The target is a DUF1033 family protein from Bacillaceae: MTDKWRVHKIKSDCEPWLFLEGWEKDIIETIEFEKKEEALRYYAMMIYEFHQKYASVRSDELALFSFWNEGEKEFCEACDDDLQIFHGVLFAKNDEVYSLEEDEEGLKMLRTK

The starting binder is a nanobody: QVQLQESGGGLVQAGGSLRLSCTTSGFTFSDLAMSWFRQAPGEEREFVGEIFIIGGGTRYADSVKGRFTISRDNAKNTFYLQMNSLKTEDTAVYYCARLGPWGDKGVPEDYDPWGQGTQVTVSS

Predicted complex (target, then binder):
Amino acid sequence: MTDKWRVHKIKSDCEPWLFLEGWEKDIIETIEFEKKEEALRYYAMMIYEFHQKYASVRSDELALFSFWNEGEKEFCEACDDDLQIFHGVLFAKNDEVYSLEEDEEGLKMLRTK
Amino acid sequence: QVQLQESGGGLVQAGGSLRLSCTTSGFTFSDLAMSWFRQAPGEEREFVGEIFIIGGGTRYADSVKGRFTISRDNAKNTFYLQMNSLKTEDTAVYYCARLGPWGDKGVPEDYDPWGQGTQVTVSS
Repeated sequence: MTDKWRVHKIKSDCEPWLFLEGWEKDIIETIEFEKKEEALRYYAMMIYEFHQKYASVRSDELALFSFWNEGEKEFCEACDDDLQIFHGVLFAKNDEVYSLEEDEEGLKMLRTK
Repeated sequence: QVQLQESGGGLVQAGGSLRLSCTTSGFTFSDLAMSWFRQAPGEEREFVGEIFIIGGGTRYADSVKGRFTISRDNAKNTFYLQMNSLKTEDTAVYYCARLGPWGDKGVPEDYDPWGQGTQVTVSS
């Protein structure tokens, strides 16, 4: 079985943290790679682009980057309120979130400039 | 604990160049950015520019775009601020600072730690 490396683009009205159940429903785009290195380069490129677009950012375990601009909100009819919109980039191995925190070789690839 | 030390400041004539260095004693991969700020006497700290740890991008304040460049040398644990076409308005103490795992980019309160600062003086 060949592993698949995935980079997910997420749009959510709650922060798409690694431990929130049901985060998969907020995926709006997925790019798959057979090679980890190619997936990491794409992941880094998306993070670079999002840094240019959004003022606020958070990272969890280096596997999820969440970006937002305070003024970007969408009405939630069920909530009867405007909710902050978050844009996420998530790194996964197969169907599971892949934490880069202890992956020294992967992190070296992401730091190269 | 991460420690930051700036160096390379000094006196330079307008139109000249200087390169500042920020050497770090340690680093975590959860950090978002290494940034340069400056502070002139009687003023608040002003964002100058930063380099992102993951993804590798840079960004700059409008007042320095095209004149200042940030780069890094991972082997030396050092970040650089190359300052060209210096103006007297660039006179300030320059600080490097770390943005941890979250924060508002360019908001000084979200950065920790800070270096001790290095003085840059641009004479006319």

The target site includes a helix bearing Y48, H51 and Q52, a strand from A55 to S59, and hydrophobic L62, F65, L107 and L110. Numbering is sequential along each chain, and residues belong to the binder unless assigned to the target. All structures and outcomes here are computed, so they are plausible but unverified by experiment. Each round alters the incumbent, the best design so far.

## Round 1

The starting nanobody has no reliable placement on the target. What does G57Y/D104R/K105A, spanning CDR2 and CDR3, do?

Prediction: The variant is predicted to bind better and becomes the incumbent. Y57 lies against target Y48, H51 and Q52, R104 meets target R58, and A105 forms a backbone hydrogen bond with target V57. The aromatic ring may supply packing that glycine cannot, though no replacement is tested alone.

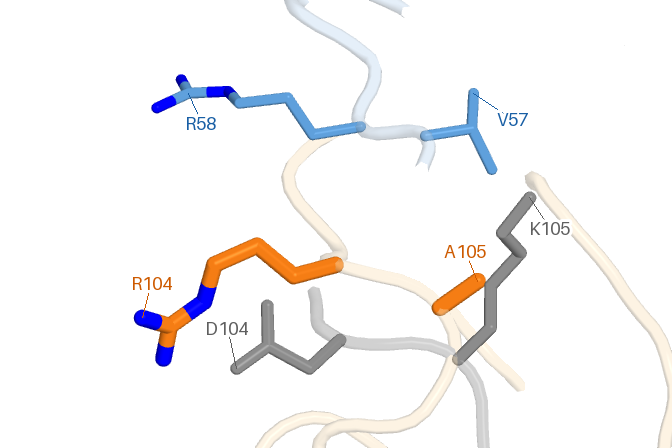
K105A and D104R are overlaid near target V57 and R58, with old side chains gray, new ones orange and target residues blue. In every panel, a dashed line is a polar contact in that particular model; some don't hold up in repeat predictions, and the text doesn't count them.

## Round 2

S30 touches target E101, I54 nestles among target A44, L62, F65 and L110, and W102 meets target F19, D60 and E61. How does S30Y/I54H/W102Y fare?

Prediction: It is strongly disfavored by the calculation, and its placement becomes uncertain. Polar histidine in a hydrophobic patch is one plausible cause.

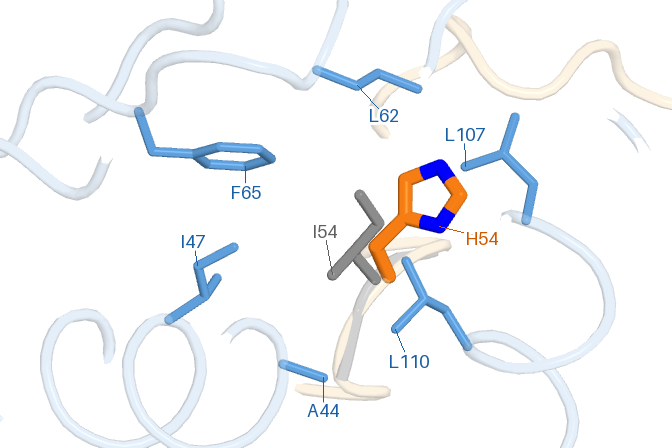
I54H is overlaid near target A44, L62, F65 and L110.

## Round 3

Neither V107 nor D110 in CDR3 keeps contact with the target. Does V107I/D110N matter?

Prediction: The pair is expected to hurt, leaving no dependable pose. Direct contacts do not explain why.

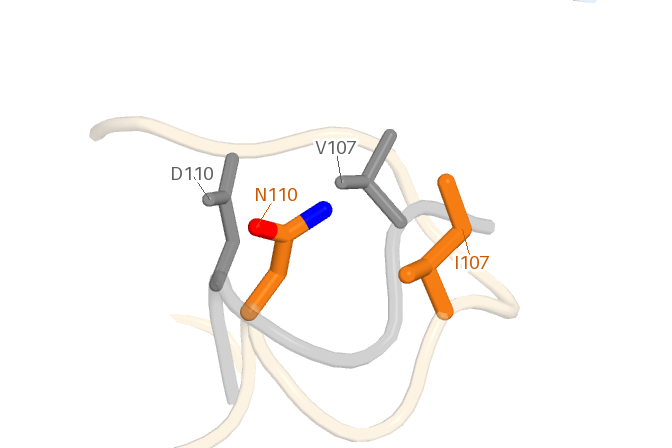
V107I and D110N are overlaid, with no target residue close enough to draw.

## Round 4

M34 in CDR1 has no lasting target contact, while A105 bonds to the backbone of target V57. What follows from M34V/A105K?

Prediction: This design is predicted to bind far better and takes over as incumbent. The restored K105 hydrogen-bonds to target H51 and the backbones of target H51 and Y54, rests against target H51 and A55, and pairs backbones with the latter.

The pose shifts, giving G55 and P101 backbone bonds to target L110 and S59, respectively. L32 moves from target S59 to V57, which F52 leaves, and S30 leaves target E101. Lysine probably suits the exposed carbonyls near the helix end, although V34, still without steady contact, could contribute indirectly.

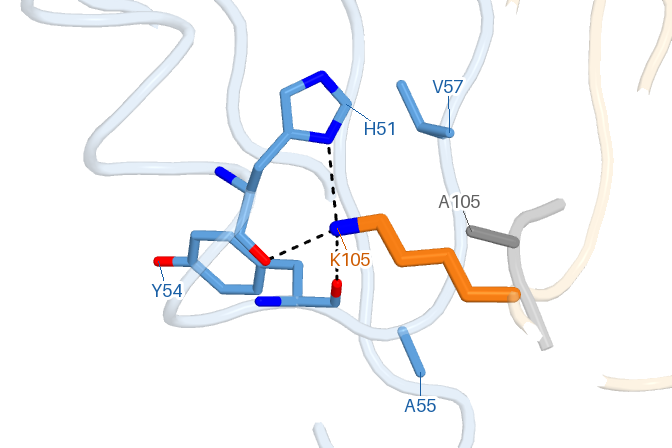
A105K is overlaid near target H51, Y54, A55 and V57.

## Round 5

F29 lies against target L107 and R111, L32 against target V57, and K105 bonds to target H51, Y54 and A55. What about F29Y/L32V/K105N?

Prediction: It is expected to hurt badly. Y29 adds contact with target L62 and a hydrogen bond to target R111, and V32 moves to target H51. N105 only grazes that histidine, while Y57 trades target H51 and Q52 for M45. Asparagine is probably too short to reproduce lysine's bonds.

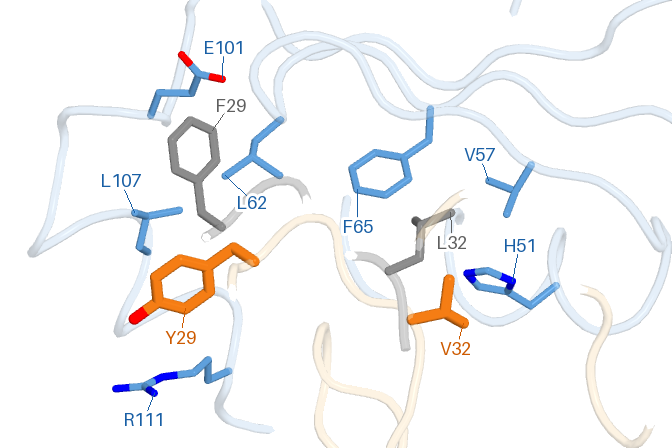
F29Y and L32V appear with target H51, V57, L62, L107 and R111.

## Round 6

F29 touches target L107 and R111, L32 target V57, and Y57 the target helix around H51. How does F29N/L32Y/Y57L compare?

Prediction: The calculation strongly disfavors it and finds no clear placement. Removing two contacting rings while enlarging residue 32 may spoil the fit.

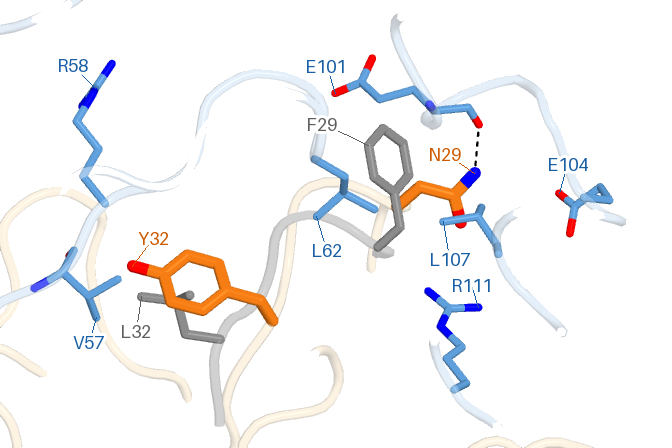
F29N and L32Y appear with target V57, R58, L107 and R111.

## Round 7

G103 pairs backbones with target V57, and K105 with target A55. What does G103T/K105Y do?

Prediction: The variant is predicted to bind far worse, with no settled pose. Threonine may restrict the loop, and tyrosine lacks lysine's charged tip.

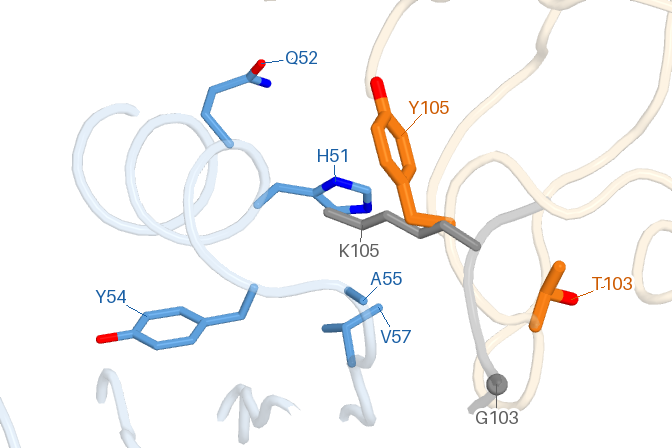
K105Y and G103T appear with target H51, Y54, A55 and V57.

## Round 8

S30 now brushes target S59, and I54 contacts target F65 and L110. How does the more hydrophobic S30I/I54F fare?

Prediction: It is heavily disfavored, and the model cannot place it reliably. The patch may lack room for a ring at 54, though I30 could also be responsible.

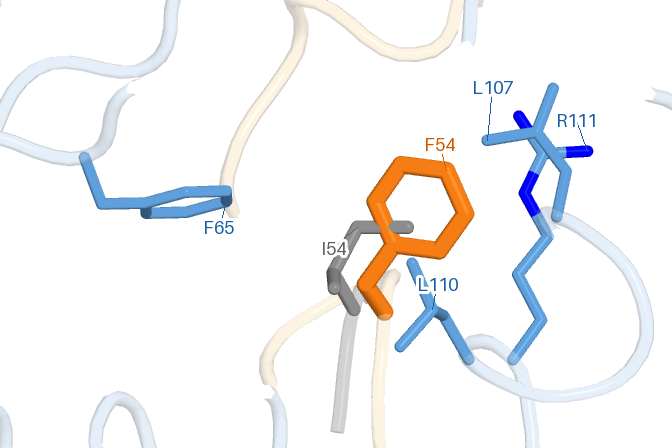
I54F is overlaid near target F65, L107, L110 and R111.

## Round 9

G56 has no consistent partner, Y57 covers target Y48, H51 and Q52, and G103 bonds to target V57. What comes of G56H/Y57S/G103S?

Prediction: These replacements are expected to hurt greatly, and the pose is unresolved. Lost aromatic packing or lost glycine flexibility could account for it.

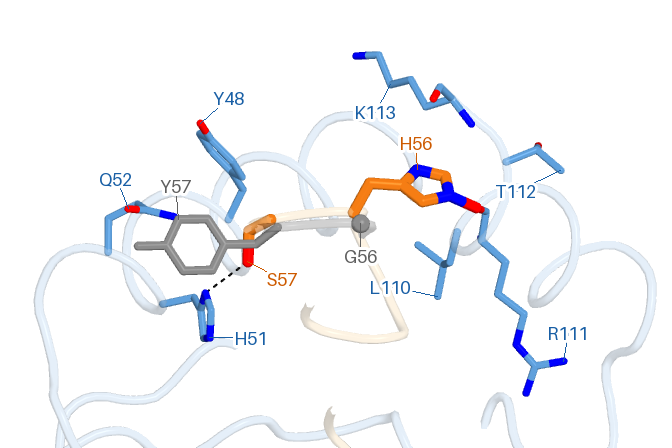
Y57S and G56H appear with target Y48, H51, Q52 and L110.

## Round 10

G56 lacks a steady contact, while P101 and G103 pair backbones with target S59 and V57. What happens when G56K/P101D/G103R adds charges?

Prediction: Far worse binding is predicted, without a trustworthy pose. The new side chains may disturb CDR3's pairing with the target strand.

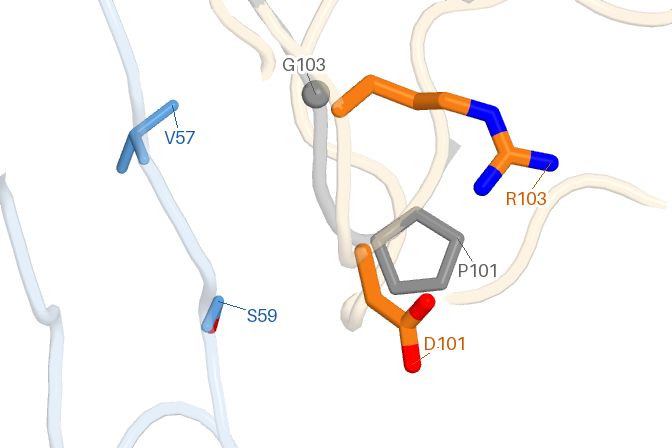
G103R and P101D appear with target V57 and S59.

## Round 11

I53 skims target L110 and R111, and K105 bonds to target H51, Y54 and A55. Does the conservative I53L/K105R change anything?

Prediction: It is strongly disfavored by the calculation. L53 keeps the same light contacts. R105 keeps the hydrogen bonds but leans on target V57 instead of A55, and Y57 loses target H51. These modest differences do not readily explain so large an effect.

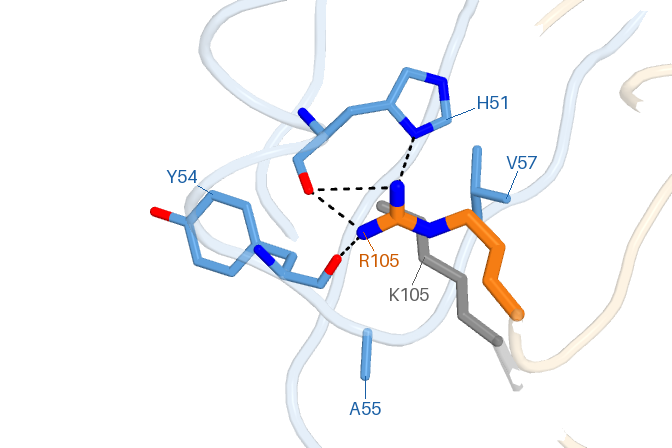
K105R appears with target H51, Y54, A55 and V57.

## Round 12

Y57 rests on the target helix, and G103 bonds to target V57. What should we expect from Y57P/G103V?

Prediction: The pair is predicted to bind much worse, with no definite placement. Both replacements restrict the backbone, which may distort the two loops.

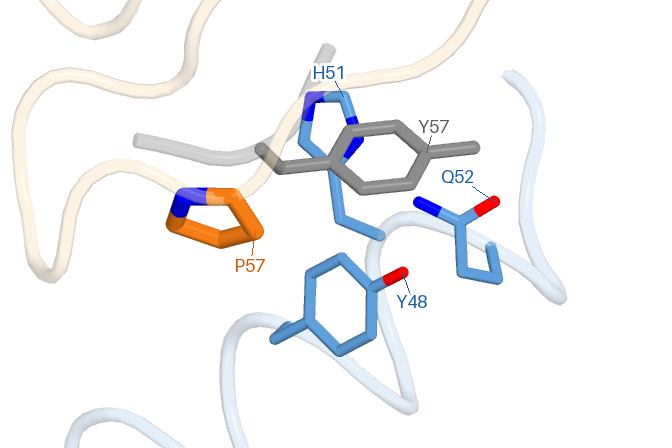
Y57P appears with target Y48, H51 and Q52.

## Round 13

F29 contacts target L107 and R111, while K105 bonds around target H51. How does F29R/K105I, moving a positive charge between loops, turn out?

Prediction: It is expected to hurt severely, and no convincing pose emerges. Isoleucine's side chain cannot hydrogen-bond, which is likely part of the cost.

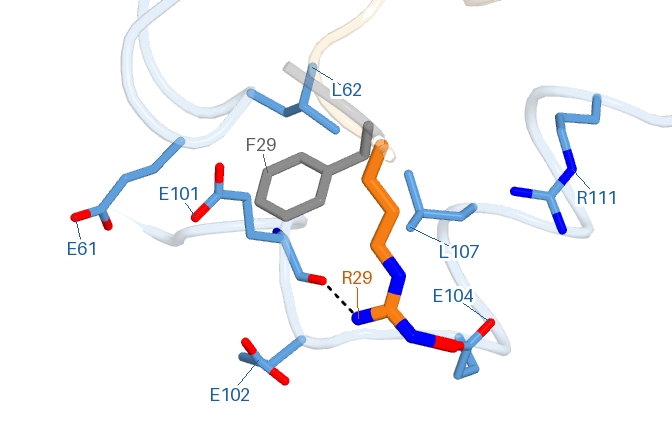
F29R appears with target E101, E104, L107 and R111.

## Round 14

P101 pairs backbones with target S59, and K105 with target A55. Where does P101I/K105R lead?

Prediction: The variant is predicted to bind far worse. The hydrogen bonds at both positions survive, but the pose shifts and R105 again leans on target V57 instead of A55. Together with round 11, this suggests that arginine's broad tip fits less well, though neither round isolates it.

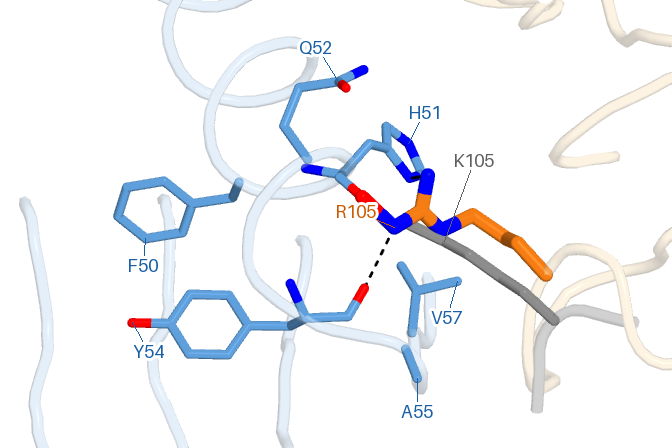
K105R appears with target F50, H51, Y54, A55 and V57.

## Round 15

F29 lies against target L107 and R111, and W102 now against target R58. What does the more polar F29H/W102Q do?

Prediction: Binding is predicted to be about the same, and the incumbent stays. H29 touches target L62 and L107 and hydrogen-bonds to target R111. Q102 touches target R58 and W68, hydrogen-bonding to the former. New polar bonds may offset the lost hydrophobic surface.

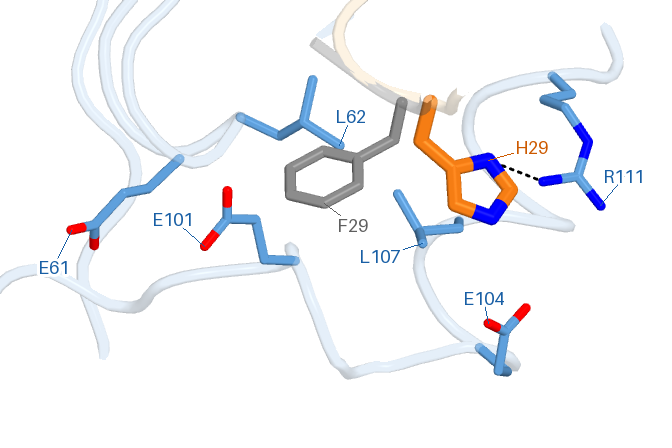
F29H appears with target L62, L107 and R111.

## Round 16

F29 meets target L107 and R111, while S30 grazes target S59. How does F29R/S30K fare?

Prediction: The calculation disfavors it. R29 forms a salt bridge with target E104, bonds to the backbone of target E101 and retains target L107. K30 only brushes target E101, and K105 loses its packing against target H51. An exposed salt bridge may not repay the lost packing.

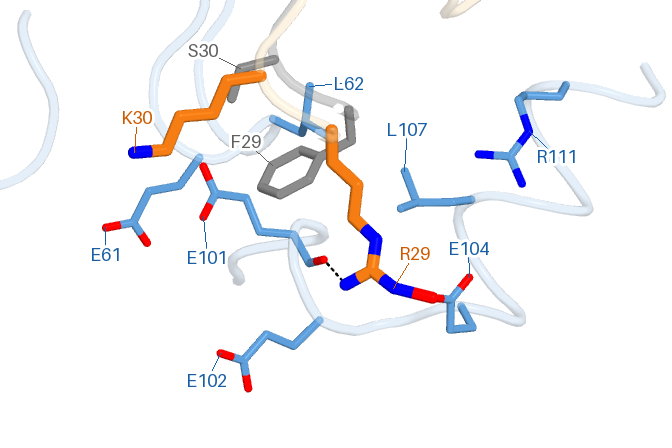
F29R and S30K appear with target E101, E104, L107 and R111.

## Round 17

F52 touches target H51, and G103 bonds to target V57. What follows from F52G/G103V?

Prediction: Much worse binding is expected, with the placement uncertain. Every variant replacing G103 has lost its pose, suggesting a need for glycine, although other replacements always accompany it.

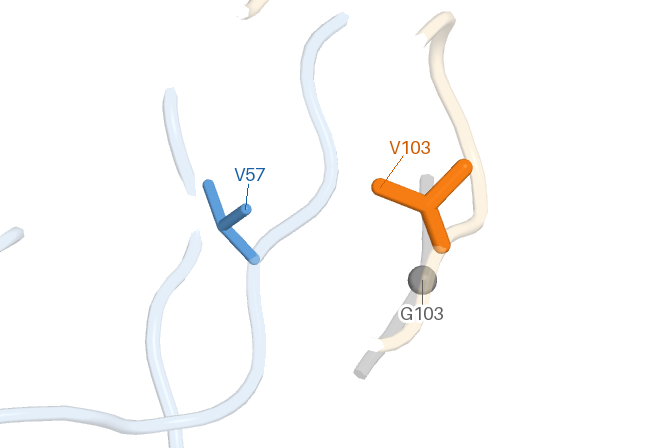
G103V appears with target V57.

## Round 18

Y57 covers target Y48, H51 and Q52, R104 skims target A55, S56 and E70, and K105 bonds around target H51. What about Y57P/R104K/K105Y?

Prediction: It is strongly disfavored. P57 loses target Q52, K104 and Y105 rest on target A55, and Y105 keeps only the backbone pairing among lysine's bonds. E50 gains a hydrogen bond to target H51, and F52 reaches target I47 and F65, but these gains apparently cannot compensate.

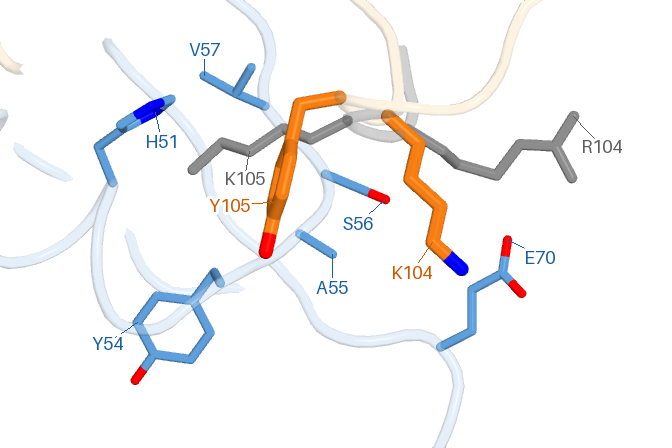
K105Y and R104K appear with target H51, A55, S56 and E70.

## Round 19

P101 pairs backbones with target S59, and V107 has no regular target partner. What does P101K/V107I do?

Prediction: It is favored by the calculation and becomes the incumbent. K101 keeps the backbone bond and I107 gains no steady contact, so the contacts leave the gain unexplained. A change in loop shape is possible.

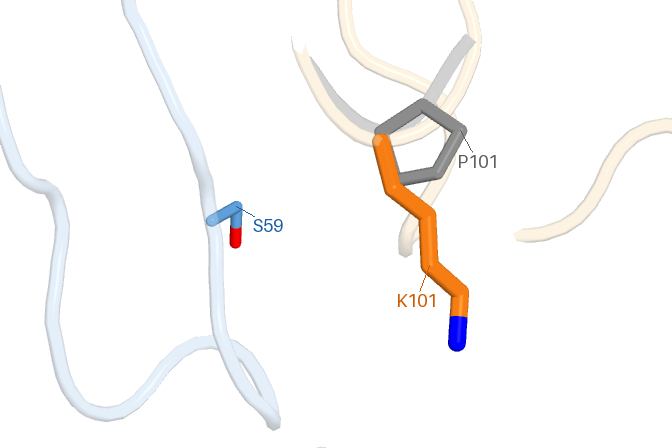
P101K appears with target S59.

## What the target wants

The best design overall, predicted to bind far better than the start, carries M34V/G57Y/P101K/D104R/V107I: QVQLQESGGGLVQAGGSLRLSCTTSGFTFSDLAVSWFRQAPGEEREFVGEIFIIGGYTRYADSVKGRFTISRDNAKNTFYLQMNSLKTEDTAVYYCARLGKWGRKGIPEDYDPWGQGTQVTVSS

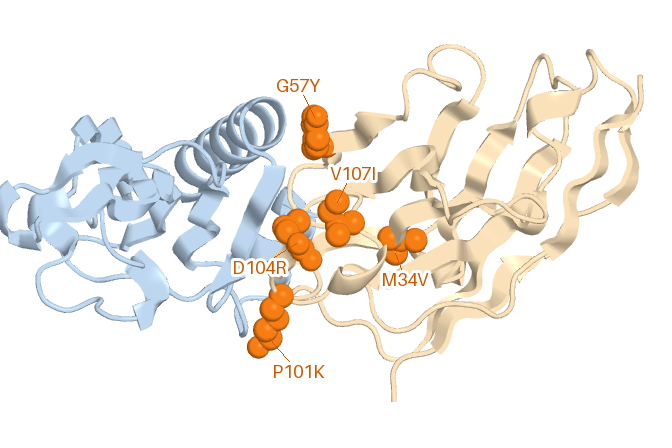
The final complex shows the target in pale blue and the binder in pale orange, with changed side chains as orange spheres.

The predictions favor a CDR3 whose backbone at 101, 103 and 105 pairs with target S59, V57 and A55. They prefer glycine at 103 and lysine at 105, whose slender, charged side chain reaches target H51 and Y54. Aromatic F52 and Y57 cover the neighboring target helix, while aliphatic L32 and I54 meet the hydrophobic surface around target F65, and G55 bonds to the backbone of target L110. F29 and W102 rest on target R111 and R58, respectively, and tolerate a joint change to histidine and glutamine.

The calculations argue against rings at 54, arginine at 29, removing the ring at 57, and replacing G103 or K105, even with arginine. Because the replacements come in groups, each of these single-position preferences remains an inference.